# Editing a nanobody against the toxin RelG

The target is the toxin RelG, shown here as: MIDIEWTEEALEDLNNLDKTVGKRILKKYTWLSLSFENIIPEPLSGEFEGTYKLRVGAWRIIYTFEKETILIRHVGHRRDVYKI

The starting nanobody binder is: EVQLVESGGGLVQPGGSLRLSCAASGFTFSYSWMSWVRQAPGKGLEWIGRILLFDFTNYNPSLKSLVTISRDNSKNTLYLQMNSLRAEDTATYYCARANHRLKSPISGLRGLDYWGQGTTVTVSS

A model of the two together, with the target as the first chain:
Amino acid sequence: MIDIEWTEEALEDLNNLDKTVGKRILKKYTWLSLSFENIIPEPLSGEFEGTYKLRVGAWRIIYTFEKETILIRHVGHRRDVYKI
Amino acid sequence: EVQLVESGGGLVQPGGSLRLSCAASGFTFSYSWMSWVRQAPGKGLEWIGRILLFDFTNYNPSLKSLVTISRDNSKNTLYLQMNSLRAEDTATYYCARANHRLKSPISGLRGLDYWGQGTTVTVSS
């Protein structure tokens, strides 16, 4: 299993989700730790170089990948998460 | 101050069941990620599993069929239900809080910042 860490900002994002969405995010987080070698990273562009997204329905997990650690930076609705 | 106190250990026969409790105080329990860990006599620490926000759980794959982690936020209490106990499940069982706020790894034994004193389970005829 790969280690996945959360920033304080991402934990605040998670804490602010309703229960149903929060559970879906946590399920995808668990899946990511078990399946990381099977994913095709979706990079962001522009000012977000070096940053990737993982889709969970209409929601997004925004992460960086460094030294075999995934660092979750933000969680949000696709409509909102790129405006930060 | 953060306190974690395990209870419910004791002697149980093989095939039996036992529920351990961990009373928590000194922090916001409902927001915290919590783990159970055990240590058999003369052995290293073994991570059992964790409970996250929204009561989402992850388990050590080798123990998944034998254990269930739950909590009651109104009582600030974490639980470990163990079934079909075997002699190799004899151990001291600890509850621990995960240090997820400091960008620590949260898998297994990493990032556990506060530990209880443990409760001993003995599985013997």
């Amino acid at each position: 299993m790969i280690d996945i860490e959360w920033t304080e900002e991402a934990l605040e994002d998670l804490n602010n989700l309703d229960k149903t969405v929060g559970k879906r995010i946590l399920k995808k987080y668990t899946w990511l730790s078990l399946s990381f070698e099977n994913i095709i990273p979706e990079p962001l562009s522009g000012e977000f170089e070096g940053t990737y997204k993982l889709r969970v329905g209409a929601w997004r997990i925004i992460y960086t990948f460094e030294k075999e650690t995934i660092l979750i930076r933000h969680v949000g609705h696709r409509r909102d998460v790129y405006k930060i | 101050e953060v306190q974690l106190v395990e209870s419910g250990g004791g002697l149980v026969q093989p095939g039996g069941s036992l529920r351990l409790s961990c009373a928590a105080s000194g922090f916001t329990f409902s927001y915290s990620w919590m783990s159970w860990v055990r240590q058999a006599p003369g052995k290293g620490l073994e991570w059992i599993g964790r409970i996250l926000l929204f009561d989402f759980t992850n388990y050590n794959p080798s123990l998944k069929s034998l254990v269930t982690i739950s909590r009651d936020n109104s009582k600030n209490t974490l639980y470990l239900q163990m079934n079909s106990l075997r002699a190799e499940d004899t151990a001291t069982y600890y509850c621990a809080r995960a240090n997820h706020r400091l960008k620590s790894p949260i898998s297994g034994l990493r990032g556990l910042d506060y530990w209880g004193q443990g409760t001993t389970v003995t599985v013997s005829s």

All structures and all effects of sequence changes described here are inferred from computer predictions, and none is measured.

## Step 1: W33L

The binder's W33, in CDR1, rests against the target's W6 and Y29. What happens with leucine in its place?

Predicted affinity falls, and the starting design is kept. The variant has no reliable modelled position on the target, but leucine is probably too small to span two aromatic residues as tryptophan does.

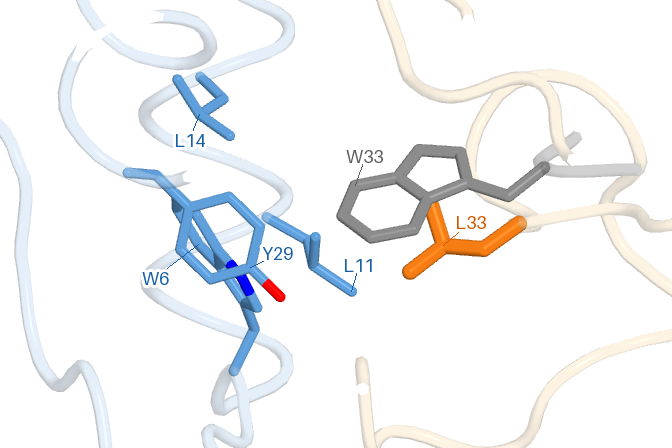
W33L is shown with target residues W6, L11, L14 and Y29, the old side chain in gray, the new one in orange and the target's residues in blue. Throughout, dashed lines are the polar contacts of just the one model drawn; the text follows the consensus of the predictions, so the two can differ.

## Step 2: F54N + F56L + I106M + S107H

In CDR2, the binder's F54 lies among target residues L14, K19, G22, K23 and L26, while its F56 touches the target's L26 and K27. In CDR3, I106 and S107 have no lasting contact. How does the binder fare with all four changed?

The combination is predicted to be very harmful and is dropped. The new contacts are uncertain. Losing two aromatic rings is a plausible cause, though no edit can be singled out.

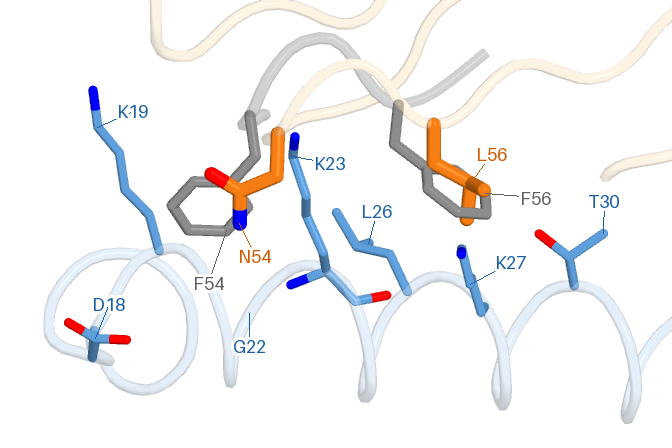
F54N + F56L appear near target residues K19, G22, K23, L26 and K27.

## Step 3: F54Q + F56W + P105Y + R110T

The same two phenylalanines change, along with two CDR3 residues: P105, which has no consistent partner, and R110, which forms a salt bridge with the target's D3. What does this set do?

Predicted affinity falls sharply, so the starting design stays. No dependable complex emerges. Both a ring at position 54 and a charge pair are removed, and either loss could contribute, as could the other edits.

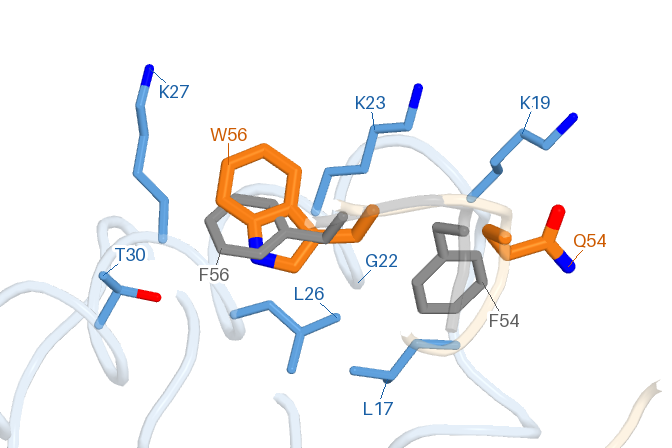
F54Q + F56W are drawn with target residues K19, G22, K23, L26 and K27.

## Step 4: L52V

The binder's L52, in CDR2, leans on the target's L26. Does it matter if this leucine becomes valine, one carbon smaller?

Yes, the edit is predicted to be very harmful, and leucine is retained. The variant cannot be placed with confidence. Valine is still hydrophobic, so the likely problem is shape: it is shorter and branches closer to the backbone.

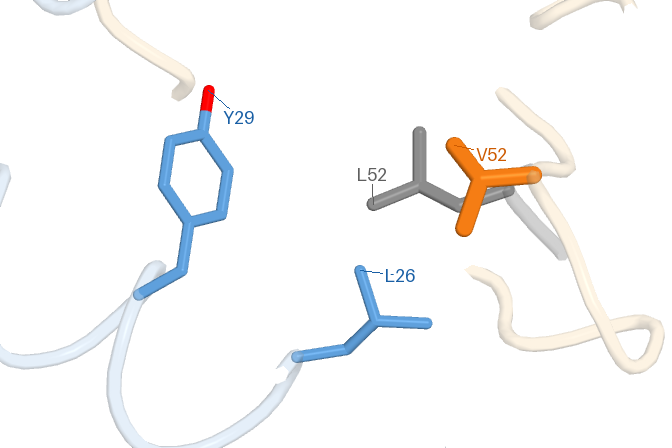
L52V is shown beside target residues L26 and Y29.

## Step 5: F56D

The ring of the binder's F56 lies against the target's L26 and K27. What follows from putting an acid near that lysine?

Predicted affinity falls steeply, and the edit is discarded. There is no trustworthy structure to inspect. Presumably, any attraction to the lysine fails to repay the lost nonpolar contact and the cost of a charge beside leucine.

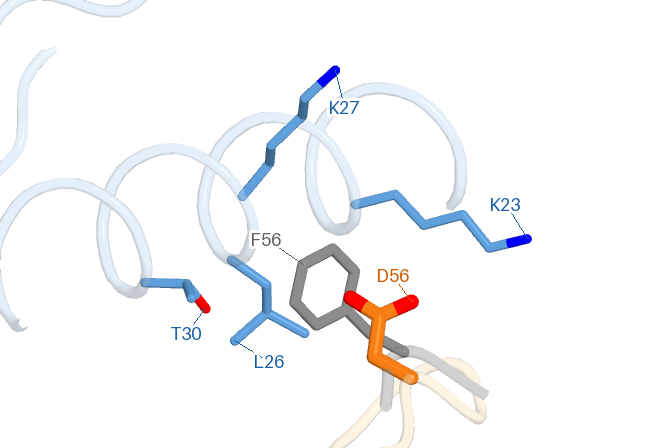
F56D appears with target residues K23, L26, K27 and T30.

## Step 6: H100P + R101Y + K103G + I106G

In the binder's CDR3, H100 touches the target's L11, R101 and K103 only graze the target's E8 and E5, respectively, and I106 has no regular partner. What comes of changing all four?

The set is predicted to be harmless but offers no clear gain, so the starting design remains. Binder P100 now meets target W6 and L11, and binder Y101 meets target W6, T7 and E8. The two glycines only brush the target, while binder S104 gains contact with target D3. The added contacts may be offset by a more flexible loop.

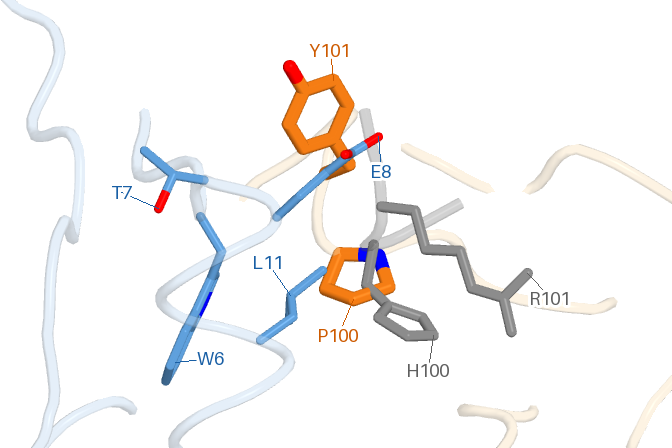
H100P + R101Y are shown with target residues W6, T7, E8 and L11, with the old binder laid onto the new pose.

## Step 7: L53F

The binder's L53, in CDR2, sits against the target's L14 and N15. How does a larger, aromatic side chain do here?

Predicted affinity falls, and leucine stays. The ring's contacts are unresolved, but it may be too bulky or too rigid for this spot on the target's helix.

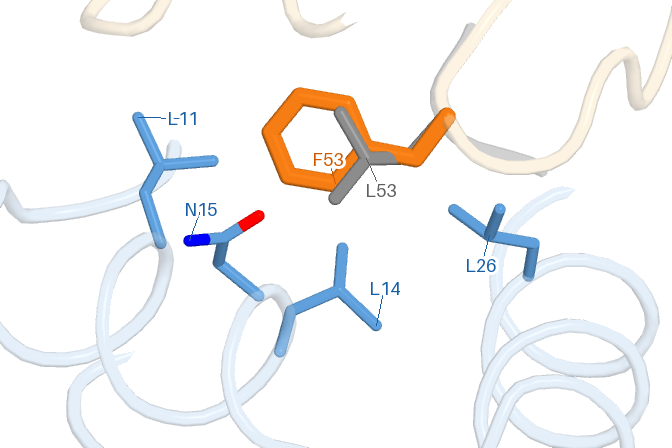
L53F is drawn among target residues L11, L14, N15 and L26.

## Step 8: F54R

The binder's F54 touches the target's L14, G22 and L26, as well as its lysines K19 and K23. What if arginine takes that place?

This edit is predicted to be very harmful and is left behind. The prediction settles on no clear arrangement. Arginine would bring a positive charge into a partly nonpolar site flanked by lysines, which likely explains the loss.

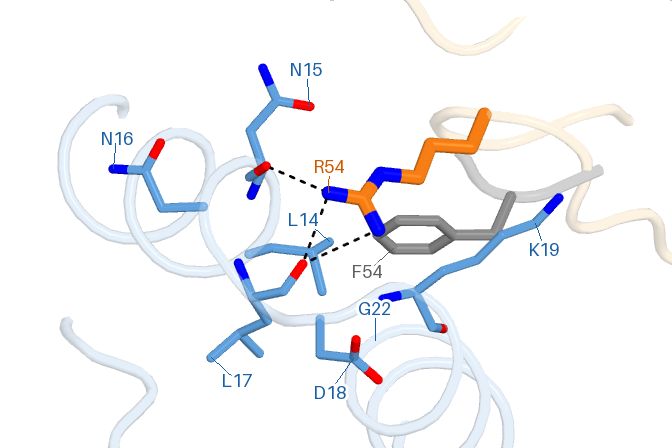
F54R appears with target residues including L14, L17, D18, K19 and G22.

## Step 9: N58S

The binder's N58, in CDR2, makes a hydrogen bond to the target's T30. How does serine, also polar but shorter, compare?

With serine, predicted affinity falls, leaving the starting design in place. Serine may not reach the threonine, although the modelled complex is too uncertain to show this.

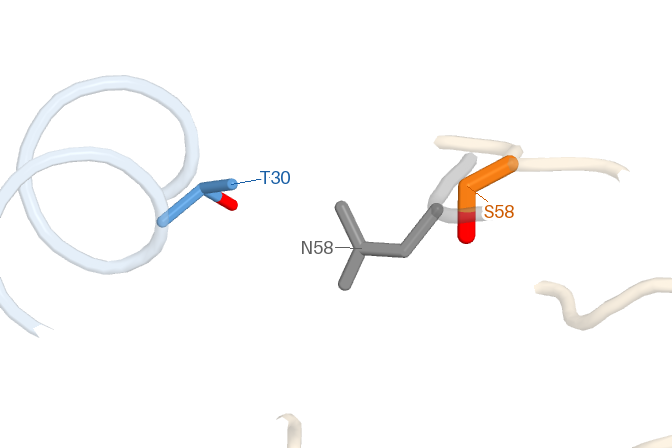
N58S is shown next to target residue T30.

## Step 10: F54Q

This step returns to the binder's F54, nestled between the target's L14 and L26 and their neighbours. What does glutamine, polar but uncharged, do on its own?

It is predicted to be harmful and is not kept. Its contacts cannot be read reliably, but an amide is probably a poor substitute for a nonpolar ring. The loss is smaller than in step 3, suggesting that the other edits there added to the damage.

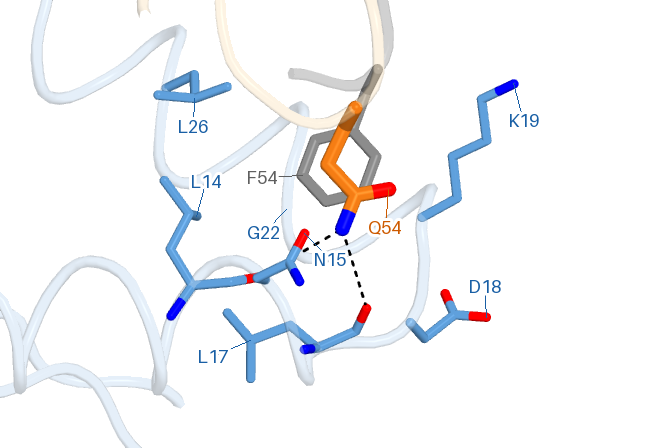
F54Q is drawn with target residues including L14, K19, G22 and L26.

## Step 11: N58L + H100P + L102N + I106F

Binder N58 hydrogen-bonds to target T30, and binder H100 touches target L11. In CDR3, L102 and I106 make no sustained contact. What is the effect of replacing them together?

Predicted affinity rises greatly, and all four edits are carried forward in the best design so far. Binder L58 rests on target T30, which binder F56 now also reaches. Binder P100 keeps the contact with target L11, and binder N102 skims target E5. Binder F106 lies against the target's M1, T30 and L34.

Added nonpolar contact around target T30 is a plausible reason, but the credit belongs to the set as a whole.

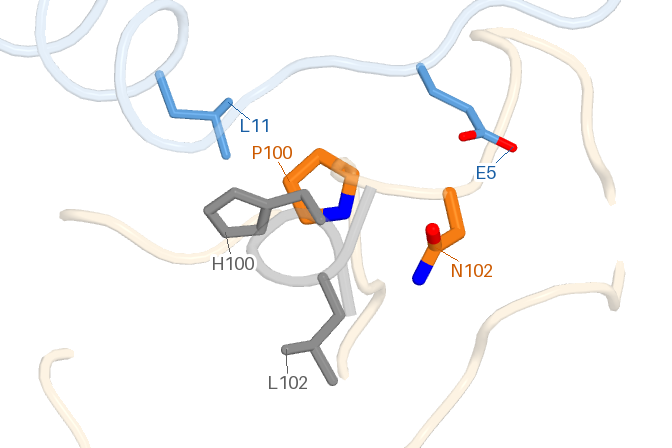
H100P + L102N appear with target residues E5 and L11.

## Step 12: L53D + L58V + P105G + R110K

In the best design so far, binder L53 touches target L14 and N15, and binder L58 touches target T30. Binder P105 now lies along target Y29, T30 and S33, while binder R110 pairs with target D3. How do edits at these four sites play out?

They are predicted to be very harmful, and none is adopted. The binder's placement becomes unclear. A charge beside target L14, smaller side chains around target T30 and a looser loop could all contribute.

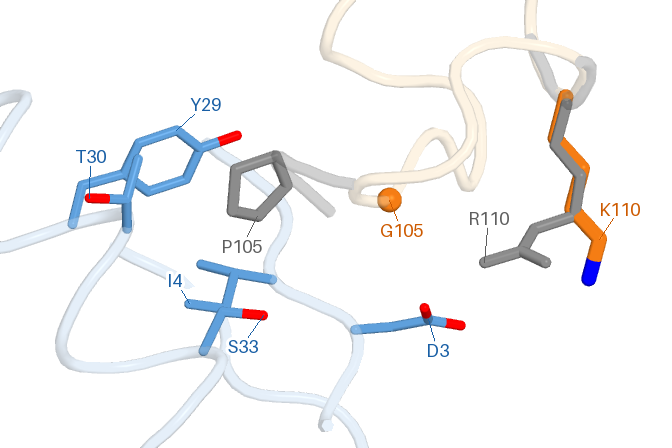
P105G + R110K are shown with target residues D3, I4, Y29, T30 and S33, with the variant laid onto the earlier design's pose.

## Step 13: F54E

The target's K19 and K23 border the binder's F54, alongside target L14, G22 and L26. What happens when the ring gives way to a negative charge?

Predicted affinity falls a long way, so phenylalanine stays. Binder E54 does form a salt bridge with target K19, and binder Y31 gains contact with target N15, but the ring's other contacts are gone. A charge pair apparently cannot replace that broad packing, in keeping with the results for arginine and glutamine.

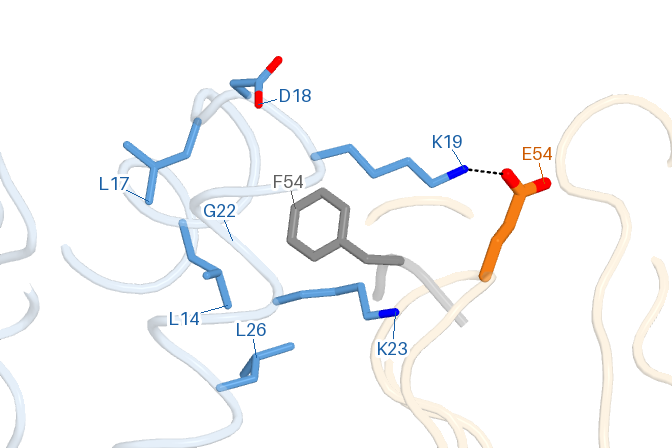
F54E is drawn among target residues including L14, K19, G22, K23 and L26.

## Step 14: F56G

The binder's F56 now covers the target's L26, K27 and T30. What does removing its side chain do?

Glycine is predicted to be very harmful, and the ring is retained. No convincing bound structure is obtained. Since this edit adds no charge, it suggests that losing the ring also mattered in step 5, though glycine may loosen the backbone too.

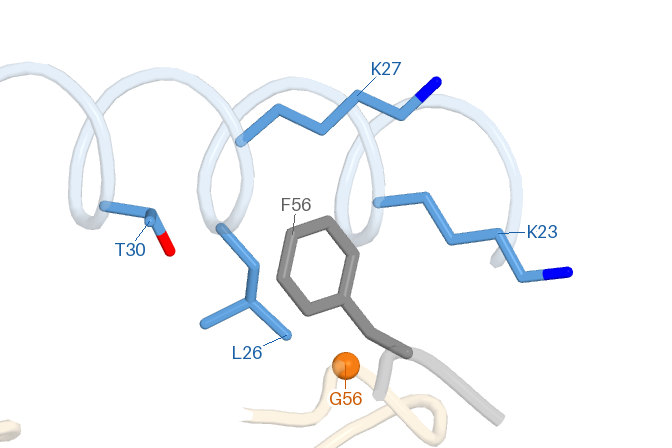
F56G appears beside target residues K23, L26, K27 and T30.

## Step 15: F56W + P100N + R101Y + S104R

Binder F56 meets target L26, K27 and T30. Binder P100 and R101 both touch target L11, with the arginine also forming a salt bridge to target E8, and binder S104 touches target D3. Where does this combination lead?

Predicted affinity falls heavily, and the best design so far is unchanged. The new contacts cannot be assigned. Crowding by tryptophan, a less constrained loop and the lost salt bridge are all possible causes.

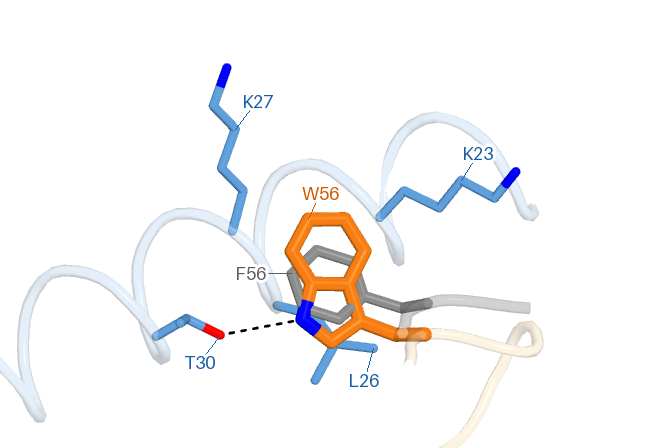
F56W is shown with target residues K23, L26, K27 and T30.

## Step 16: Y31R

The binder's Y31, in CDR1, makes only glancing contact with the target's N15. What does arginine do here?

The edit is predicted to be very helpful and joins the best design so far. Binder R31 forms a salt bridge with target E12 and lies against target N15. CDR3 contacts shift too: P100 adds packing and a backbone hydrogen bond with target W6, K103 reaches target T69, and P105 leaves target Y29, T30 and S33.

The likeliest reason is that a long, positive side chain reaches an acid that tyrosine left unpaired, though the CDR3 changes may contribute.

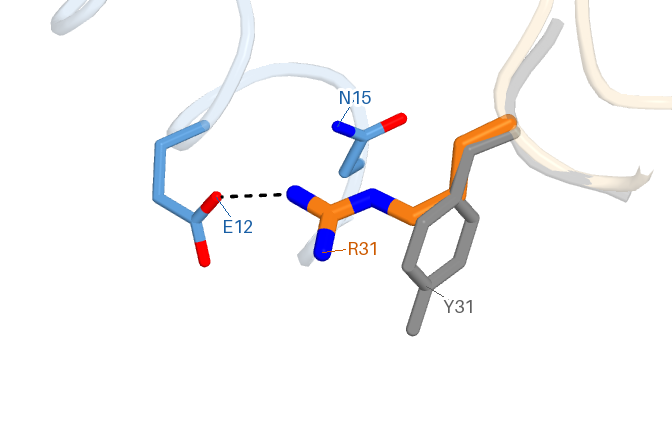
Y31R is drawn with target residues E12 and N15.

## Step 17: N102K

The binder's N102, in CDR3, just brushes the target's I4 and E5. Does lysine make a difference?

Predicted affinity rises, and the edit is carried forward. The contacts do not explain why: lysine only brushes the same residues, and binder F56 loses contact with target T30. Longer-range attraction to this acidic stretch of the target is one possibility.

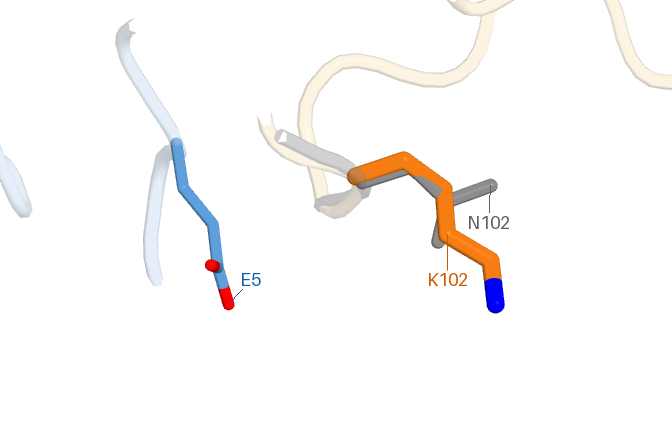
N102K appears near target residue E5.

## Step 18: S104M

The backbone of the binder's S104, in CDR3, hydrogen-bonds to the backbone of the target's I4. What changes with methionine?

Predicted affinity holds about level, so serine stays. Methionine makes the same bond, while binder W33 loses a contact with target L26. The position probably tolerates the swap because the bond does not involve the side chain.

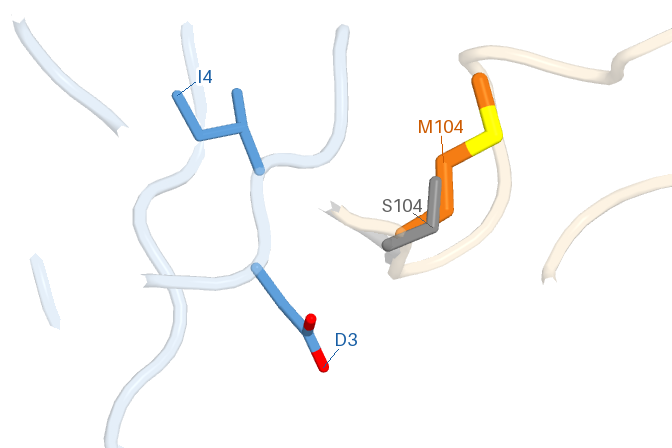
S104M is shown beside target residues D3 and I4.

## Step 19: L52I + P105D + F106M + R110K

Binder L52 touches target L26 and Y29, and binder P105 touches target M1. Binder F106 spans target M1, Y29, T30, S33 and L34, while binder R110 pairs with target D3. How does the design respond to these four edits?

The set is predicted to be harmful and is not adopted. Binder I52 misses target Y29, binder M106 misses target L34, and binder W33 loses target L26. Binder D105 still touches target M1 but puts a negative charge near target D3. Binder K110 preserves the salt bridge, and binder K103 gains contact with target D3 and E5. Thinner packing and charge repulsion may both be responsible.

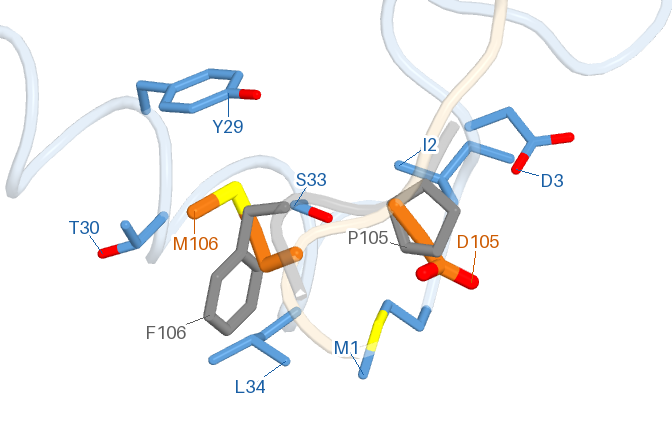
P105D + F106M are drawn with target residues including M1, D3, Y29, T30, S33 and L34.

## The design with Y31R + N58L + H100P + L102K + I106F

The best design overall comes from step 17 and combines the edits of steps 11, 16 and 17, with binder position 102 passing from leucine through asparagine to lysine. Its predicted affinity is far above that of the start, and its interface is modelled with confidence.

Its sequence is: EVQLVESGGGLVQPGGSLRLSCAASGFTFSRSWMSWVRQAPGKGLEWIGRILLFDFTLYNPSLKSLVTISRDNSKNTLYLQMNSLRAEDTATYYCARANPRKKSPFSGLRGLDYWGQGTTVTVSS

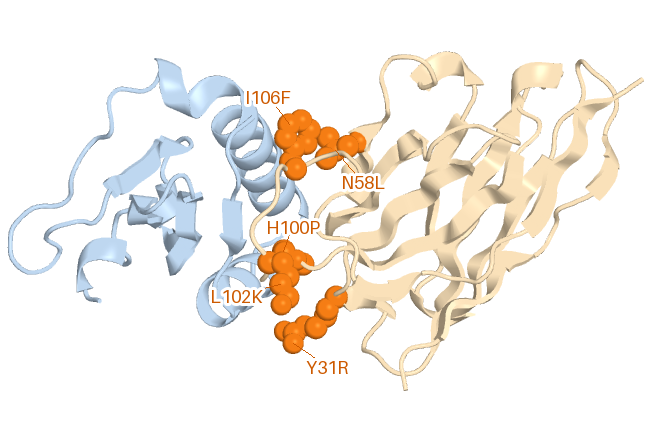
The whole final complex shows the target in pale blue and the binder in pale orange, with side chains that differ from the start as orange spheres.

## What RelG wants from a binder

The predictions favor a hydrophobic surface fitted to the target's helices around L14, L26 and Y29. On the binder, that means aromatic rings at W33, F54 and F56, and leucines at 52 and 53. Every single edit tried at these positions lowers predicted affinity, even the hydrophobic swaps, so shape seems to matter as well as chemistry. Binder L58 and F106 extend this surface around target T30, and binder P100 sits by target W6 and L11, although these three are supported only as part of a group.

Near the target's acids, the predictions favor positive side chains. Binder R31, opposite target E12, is the clearest case, and binder K102 helps for less obvious reasons. Binder R110 pairs with target D3 but is never edited alone. Binder position 104 bonds through its backbone and accepts either serine or methionine.

The predictions argue against polar or charged residues at binder position 54, even when a salt bridge can form, and against an acid or glycine at 56. They also disfavor smaller side chains at 33 and 52, phenylalanine at 53 and serine at 58. Acids at binder positions 53 and 105 look best avoided too, though that evidence comes only from combined edits.